Q: The target is a DUF302 domain-containing protein from a Gammaproteobacteria bacterium: MLVAACLSACAPARGHVQTPIIHAETRTKTFENVVFDLEFAITQRNFRITGRNDIGRGIRARGVKDFPQAMIIHFCNLTLAQEALELDPLFITHMPCRVAVYDHGERVTVTTTSLPEDSDEPRVNAFSRKLNIMLRRILNFAVQ

The starting binder is a nanobody, numbered sequentially along its chain: EVQLVESGGGLVQAGGSLRLSCVASGISLKGNLLAWYRQPPGNERDWVATISSWGTRYADSVKGRFTVSRDNAKNTLYLQMNSLEPEDTATYYCWDNDNDIWGQGTLVTVSS

The predicted pose of the binder on its target:
């Protein structure tokens, strides 16, 4: 019977490839209004927008004329970045924060990846939890 | 020599109007997220208005009285302030998010 081996193999494993996604959506706001409210919420929470990648426009310019609106907003807070890097230099692989906005037609979604909260280091987990709360609030504002 | 320079502040009676300007040099404001903030005497800096390529938003205390706009050809951000109240007395600052730069401020005093 493999049950006992499964239980031992099911001990919490570090480094799983799947990362939770923070997701919000609206069926009533336009893509443009969602992007504006997203950028506004970012700046009101002491982040600075550092870049914008208009993916949808890029794809349409290559000849896919009806491709949906899709955009990635990049943002940073250097005080938070310093705090993260002093806790664990590997946080740099998660920088800058990025949020994706996509127009499905019947709804607009706003998504980002969350930082893992299940490491062996409680102070790293506490920082990740703090940032994930901020990200959830930003995304929820953008769609409300 | 990148800078934002506010102007247009001064003394005005309650009910009056002022137009503030924020002229950029060494950088372009086009496409940027820009904002006006104000600092009342002895208080913290408060957000007033934001403009980007996607729209505008106003603090509740100024909504309907203030209008933010920009002129890309003049590289200038504006704040039109109407129906001024004594509570609007503050130093007004412009901010360019994309370049992370602030102006030096212009003082607005509204007398009753």
């Amino acid at each position: 019977m493999l049950v006992a081996a499964c239980l031992s193999a099911c001990a919490p494993a570090r480094g799983h490839v799947q990362t939770p996604i923070i997701h919000a959506e609206t069926r009533t706001k336009t893509f443009e209004n969602v992007v504006f409210d997203l950028e506004f919420a970012i700046t009101q929470r002491n982040f600075r927008i550092t870049g914008r990648n208009d993916i949808g426009r890029g794809i349409r310019a290559r000849g896919v004329k009806d491709f949906p609106q899709a955009m990635i907003i990049h943002f940073c807070n250097l005080t938070l970045a310093q705090e993260a890097l002093e806790l664990d230099p590997l946080f740099i692989t998660h920088m800058p924060c990025r949020v994706a906005v996509y127009d499905h037609g019947e709804r607009v979604t706003v998504t980002t990846t969350s930082l893992p909260e299940d490491s062996d280091e409680p102070r790293v987990n506490a920082f990740s939890r703090k940032l994930n709360i901020m990200l959830r609030r930003i995304l929820n504002f953008a769609v409300q | 020599e990148v800078q934002l320079v506010e102007s247009g502040g001064g003394l005005v009676q309650a009910g009056g109007s002022l137009r503030l300007s924020c002229v950029a040099s060494g950088i372009s404001l086009k496409g940027n997220l820009l904002a006006w903030y104000r600092q009342p005497p002895g208080n913290e800096r408060d957000w007033v208005a934001t403009i980007s390529s996607w729209g505008t938003r106003y603090a509740d205390s100024v909504k309907g009285r203030f209008t933010v706009s920009r002129d890309n050809a003049k590289n200038t951000l504006y704040l039109q302030m109407n129906s001024l109240e004594p509570e609007d007395t503050a130093t007004y600052y412009c901010w360019d998010n994309d370049n992370d730069i602030w102006g030096q401020g212009t003082l607005v005093t509204v007398s009753s």

A: Every structure, and the effect of every mutation, is inferred from a computational model of the interface rather than measured.

Q: In the binder, CDR2's G55 grazes target F36, while CDR3's N97 lies against target T43 and R48 and hydrogen-bonds to the backbone of I49. Rate G55R with N97F: helps, hurts, or neutral?

A: Hurts, and badly, in the prediction. No reliable bound arrangement emerges. Both mutations add bulk, and phenylalanine cannot make asparagine's side-chain hydrogen bonds, but this design cannot separate their effects.

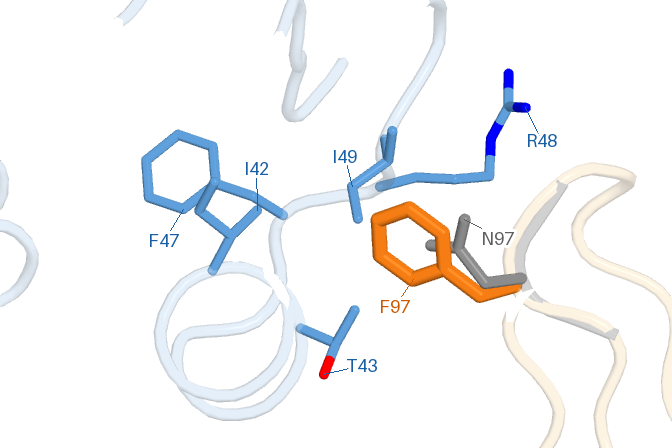
N97F laid onto the parent's pose near target T43, R48 and I49, with the old side chain gray, the new one orange and target residues blue. The close-ups each come from a single predicted structure, whose polar contacts are dashed; the text counts only contacts that most of the models share.

Q: Binder D100, in CDR3, rests against target R48. What would you expect from D100E?

A: Expect stronger binding, probably. E100 still meets R48, while binder W95 loses contact with target T43. The longer side chain may reach along the arginine more comfortably. D100E joins the parent sequence.

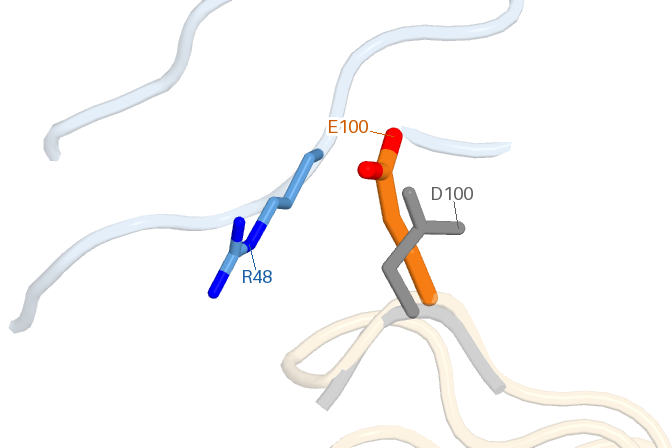
D100E beside target R48.

Q: Binder S52, in CDR2, sits against target F36. Does S52F do anything to binding at all?

A: Yes, it is predicted to weaken it greatly, leaving the complex uncertain. Pairing aromatic rings can be favorable, but a space that suits serine probably cannot hold phenylalanine.

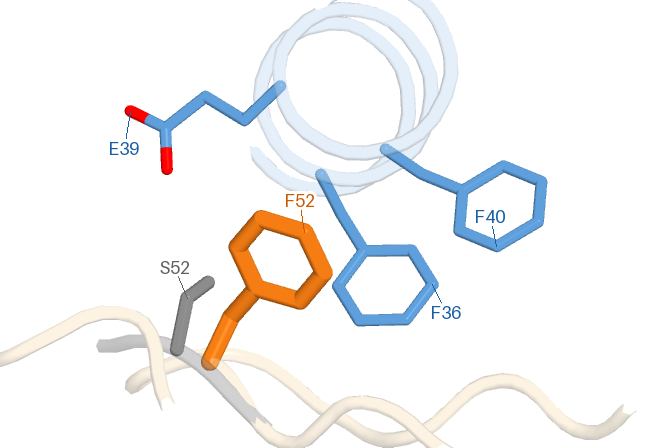
S52F near target F36, E39 and F40.

Q: Take binder G55 again, with its light touch on target F36. Is G55R alone something I'd regret ordering?

A: Probably; predicted binding gets far worse, with no dependable placement of the binder. Glycine may permit a loop shape or close approach that arginine cannot. This mutation could account for the earlier double mutant's result, so N97F's own effect remains unknown.

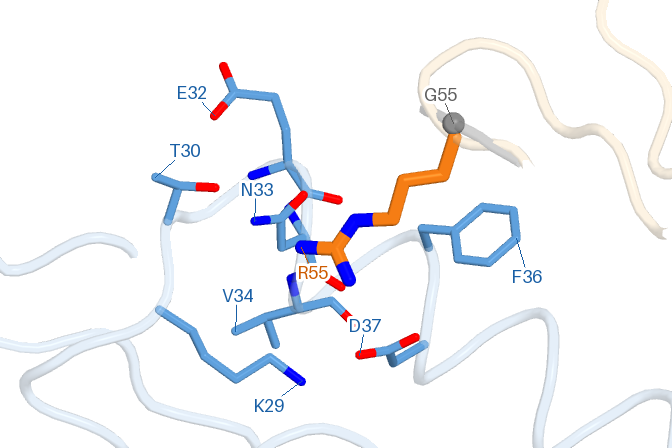
G55R laid onto the parent's pose near target E32, N33, F36 and D37.

Q: CDR2's T50 now touches target F36 and F40. Might the T50Y variant bind more poorly?

A: Yes, much poorer binding is expected, and the model settles on no convincing complex. Tyrosine probably crowds the helix carrying those phenylalanines, where compact threonine fits.

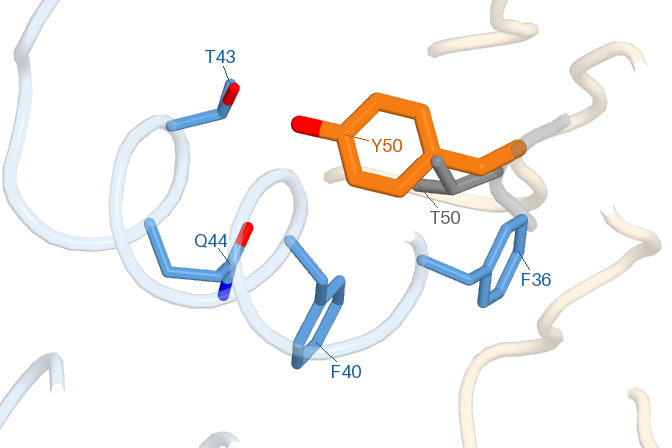
T50Y among target F36, F40, T43 and Q44.

Q: Binder T56, in CDR2, only brushes target F36. Binder N97 touches T43 and hydrogen-bonds to the backbone of target F47 and I49. State how T56D with N97L alters the interaction.

A: The predicted interaction is greatly diminished, with no trustworthy pose. Leucine cannot supply side-chain hydrogen bonds, and aspartate puts a charge near an aromatic ring. Either or both could be responsible.

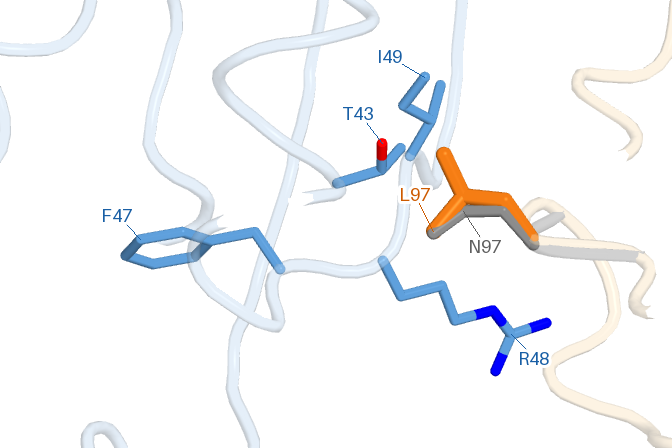
N97L laid onto the parent's pose near target T43, F47, R48 and I49.

Q: CDR2's R57 lies across target F36 and F40 and forms a salt bridge with D37. Rate R57S: helps, hurts, or neutral?

A: Hurts severely, according to the model, which can no longer place the binder with confidence. Serine gives up both the positive charge and the long stem that probably covers those rings. The parent keeps R57.

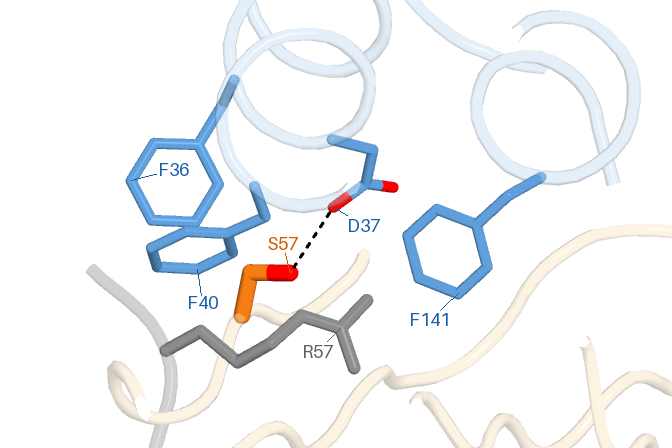
R57S near target F36, D37, F40 and F141.

Q: Binder E100 leans on target R48. What would you expect from E100N?

A: Expect weaker binding, likely. N100 still touches R48 and binder W95 regains target T43, but binder L33 loses target I49. Asparagine is as short as the original aspartate, so reach may matter, although the charge changes too. E100 stays.

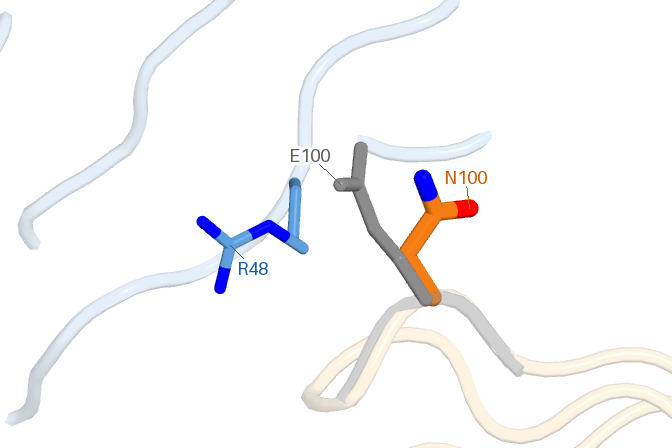
E100N beside target R48.

Q: Back to binder R57, with its contacts to target F36 and F40 and its salt bridge to D37. Does R57K do anything to binding?

A: Yes, it strengthens it in the prediction. K57 keeps both aromatic contacts but loses the salt bridge, suggesting that a long stem matters more than that pairing. The contacts don't explain lysine's advantage over arginine. R57K is carried forward.

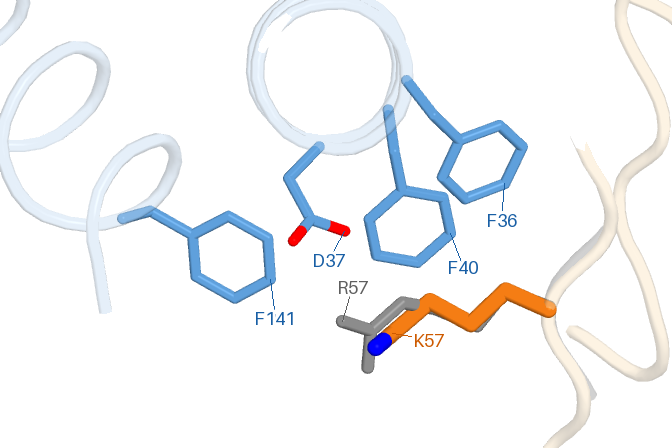
R57K near target F36, D37, F40 and F141.

Q: CDR1's L33 nestles against target E39, T43 and I49. Would I regret ordering L33M?

A: Probably; modelled binding gets worse. M33 keeps E39 and T43 but trades I49 for F40, and binder framework residue Y37 loses its hydrogen bond to target Q44. Branched leucine may fill this spot better than flexible methionine, and it stays.

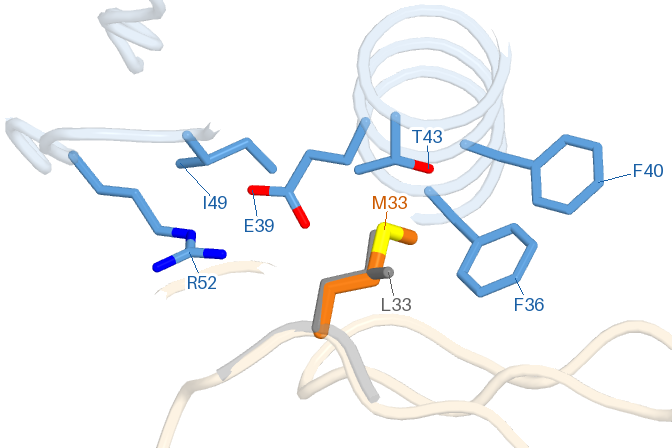
L33M among target E39, F40, T43 and I49.

Q: CDR3's W95 has no consistent target contact in the current parent sequence. Might W95L bind more poorly?

A: Yes, far poorer binding is expected. L95 makes no lasting contact either, and binder K57 even gains a salt bridge to target D37. The contacts don't explain the drop; perhaps tryptophan supports the shape of the binder's own binding surface.

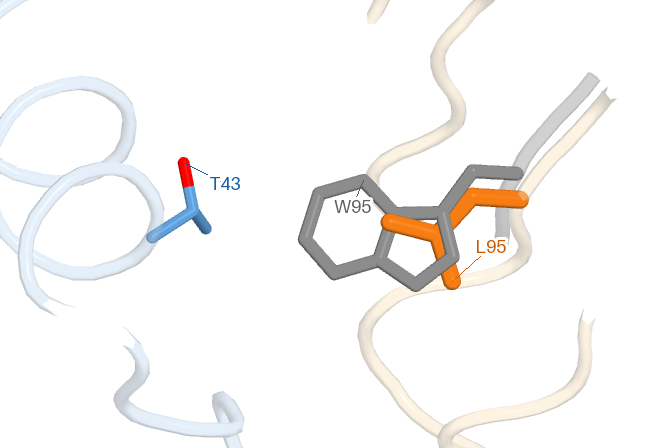
W95L near target T43.

Q: Binder K57 stretches over target F36 and F40. State how K57G alters the interaction.

A: The modelled interaction is sharply diminished, and no credible complex forms. Like serine, glycine would leave the rings uncovered, and it may also loosen the backbone. The parent keeps K57.

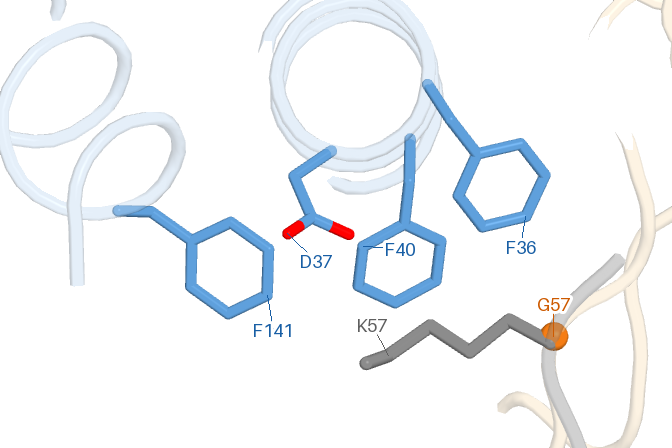
K57G near target F36, D37, F40 and F141.

Q: CDR3's D98 makes a backbone hydrogen bond with target R48 and a salt bridge with R52. Rate D98E: helps, hurts, or neutral?

A: Helps, by the prediction. E98 keeps both interactions and adds contact with target I49. Its extra methylene probably lets it rest on that hydrophobic side chain while still presenting its charge to R52. D98E enters the parent sequence.

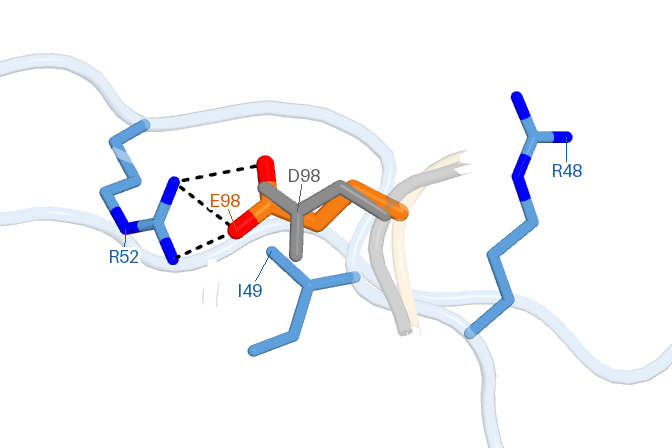
D98E beside target R48, I49 and R52.

Q: CDR2's Y58 has no persistent contact with the target, and binder E100 touches target R48. What would you expect from Y58A with E100Q?

A: Expect stronger binding, probably. A58 makes no regular contact either, Q100 stays against R48, and binder W95's intermittent contact with target T43 drops out. Glutamine keeps glutamate's length, so a negative charge seems unnecessary here, but neither mutation can be credited alone. Both are carried forward.

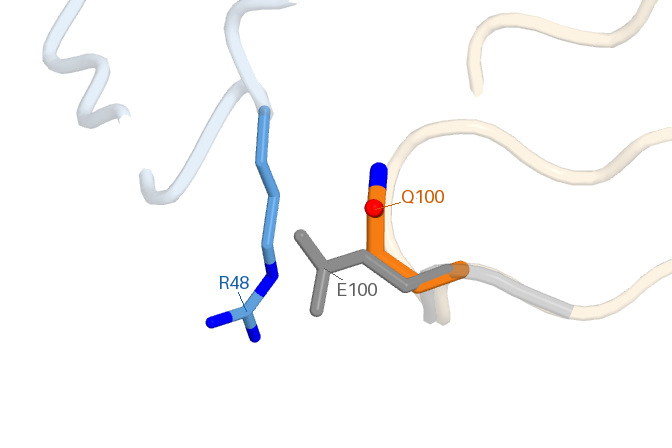
E100Q beside target R48.

Q: Binder S52 still abuts target F36. Does S52D do anything to binding?

A: Yes, it weakens predicted binding drastically, leaving the binder's position unresolved. Aspartate would likely bury a charge against F36, near the target's acidic E39. Together with S52F, this suggests that the site wants something small and uncharged.

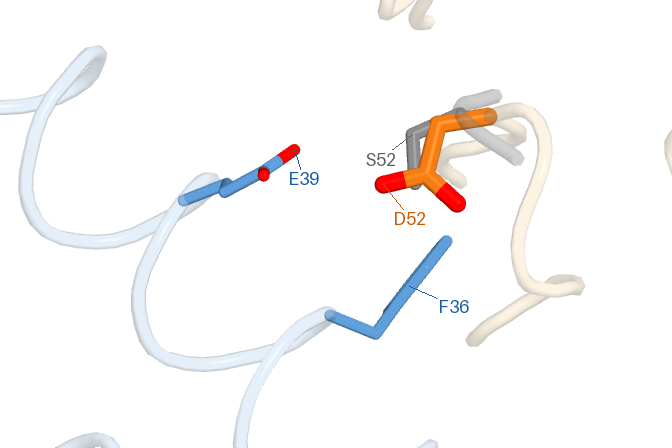
S52D near target F36 and E39.

Q: Which design is best overall?

A: The one carrying R57K, Y58A, D98E and, by way of glutamate, D100Q. It has a confidently modelled interface and is predicted to bind far better than the start.

Its sequence is: EVQLVESGGGLVQAGGSLRLSCVASGISLKGNLLAWYRQPPGNERDWVATISSWGTKAADSVKGRFTVSRDNAKNTLYLQMNSLEPEDTATYYCWDNENQIWGQGTLVTVSS

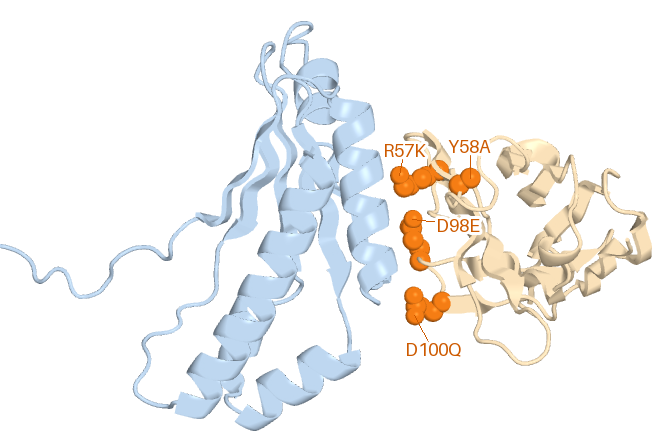
The final complex, with the target pale blue, the binder pale orange and side chains that differ from the start as orange spheres.

Q: What does this target want from a binder?

A: The predictions favor close coverage of the target's aromatic helix face. Binder T50, S52 and K57 gather around F36, with T50, K57 and framework W47 also covering F40. Binder W54 reaches target F31, E32, V35, F36 and M71, and binder Y37 hydrogen-bonds to Q44, though W47, W54 and Y37 are untested by mutation. Here the predictions favor compact residues at binder positions 50 and 52, glycine at 55, and a long side chain at 57, preferably lysine. Leucine at 33 bridges target E39, T43 and I49.

Along the neighboring target strand, they favor polar side chains with reach: binder E98 against I49 and R52, and glutamate or glutamine at 100 against R48. Binder N97 hydrogen-bonds to the backbone of target F47 and I49, though it is never mutated alone.

They argue against bulk at binder positions 50, 52 and 55, negative charge at 52, shortening 57 to serine or glycine, and replacing W95 with leucine, however little that tryptophan seems to touch.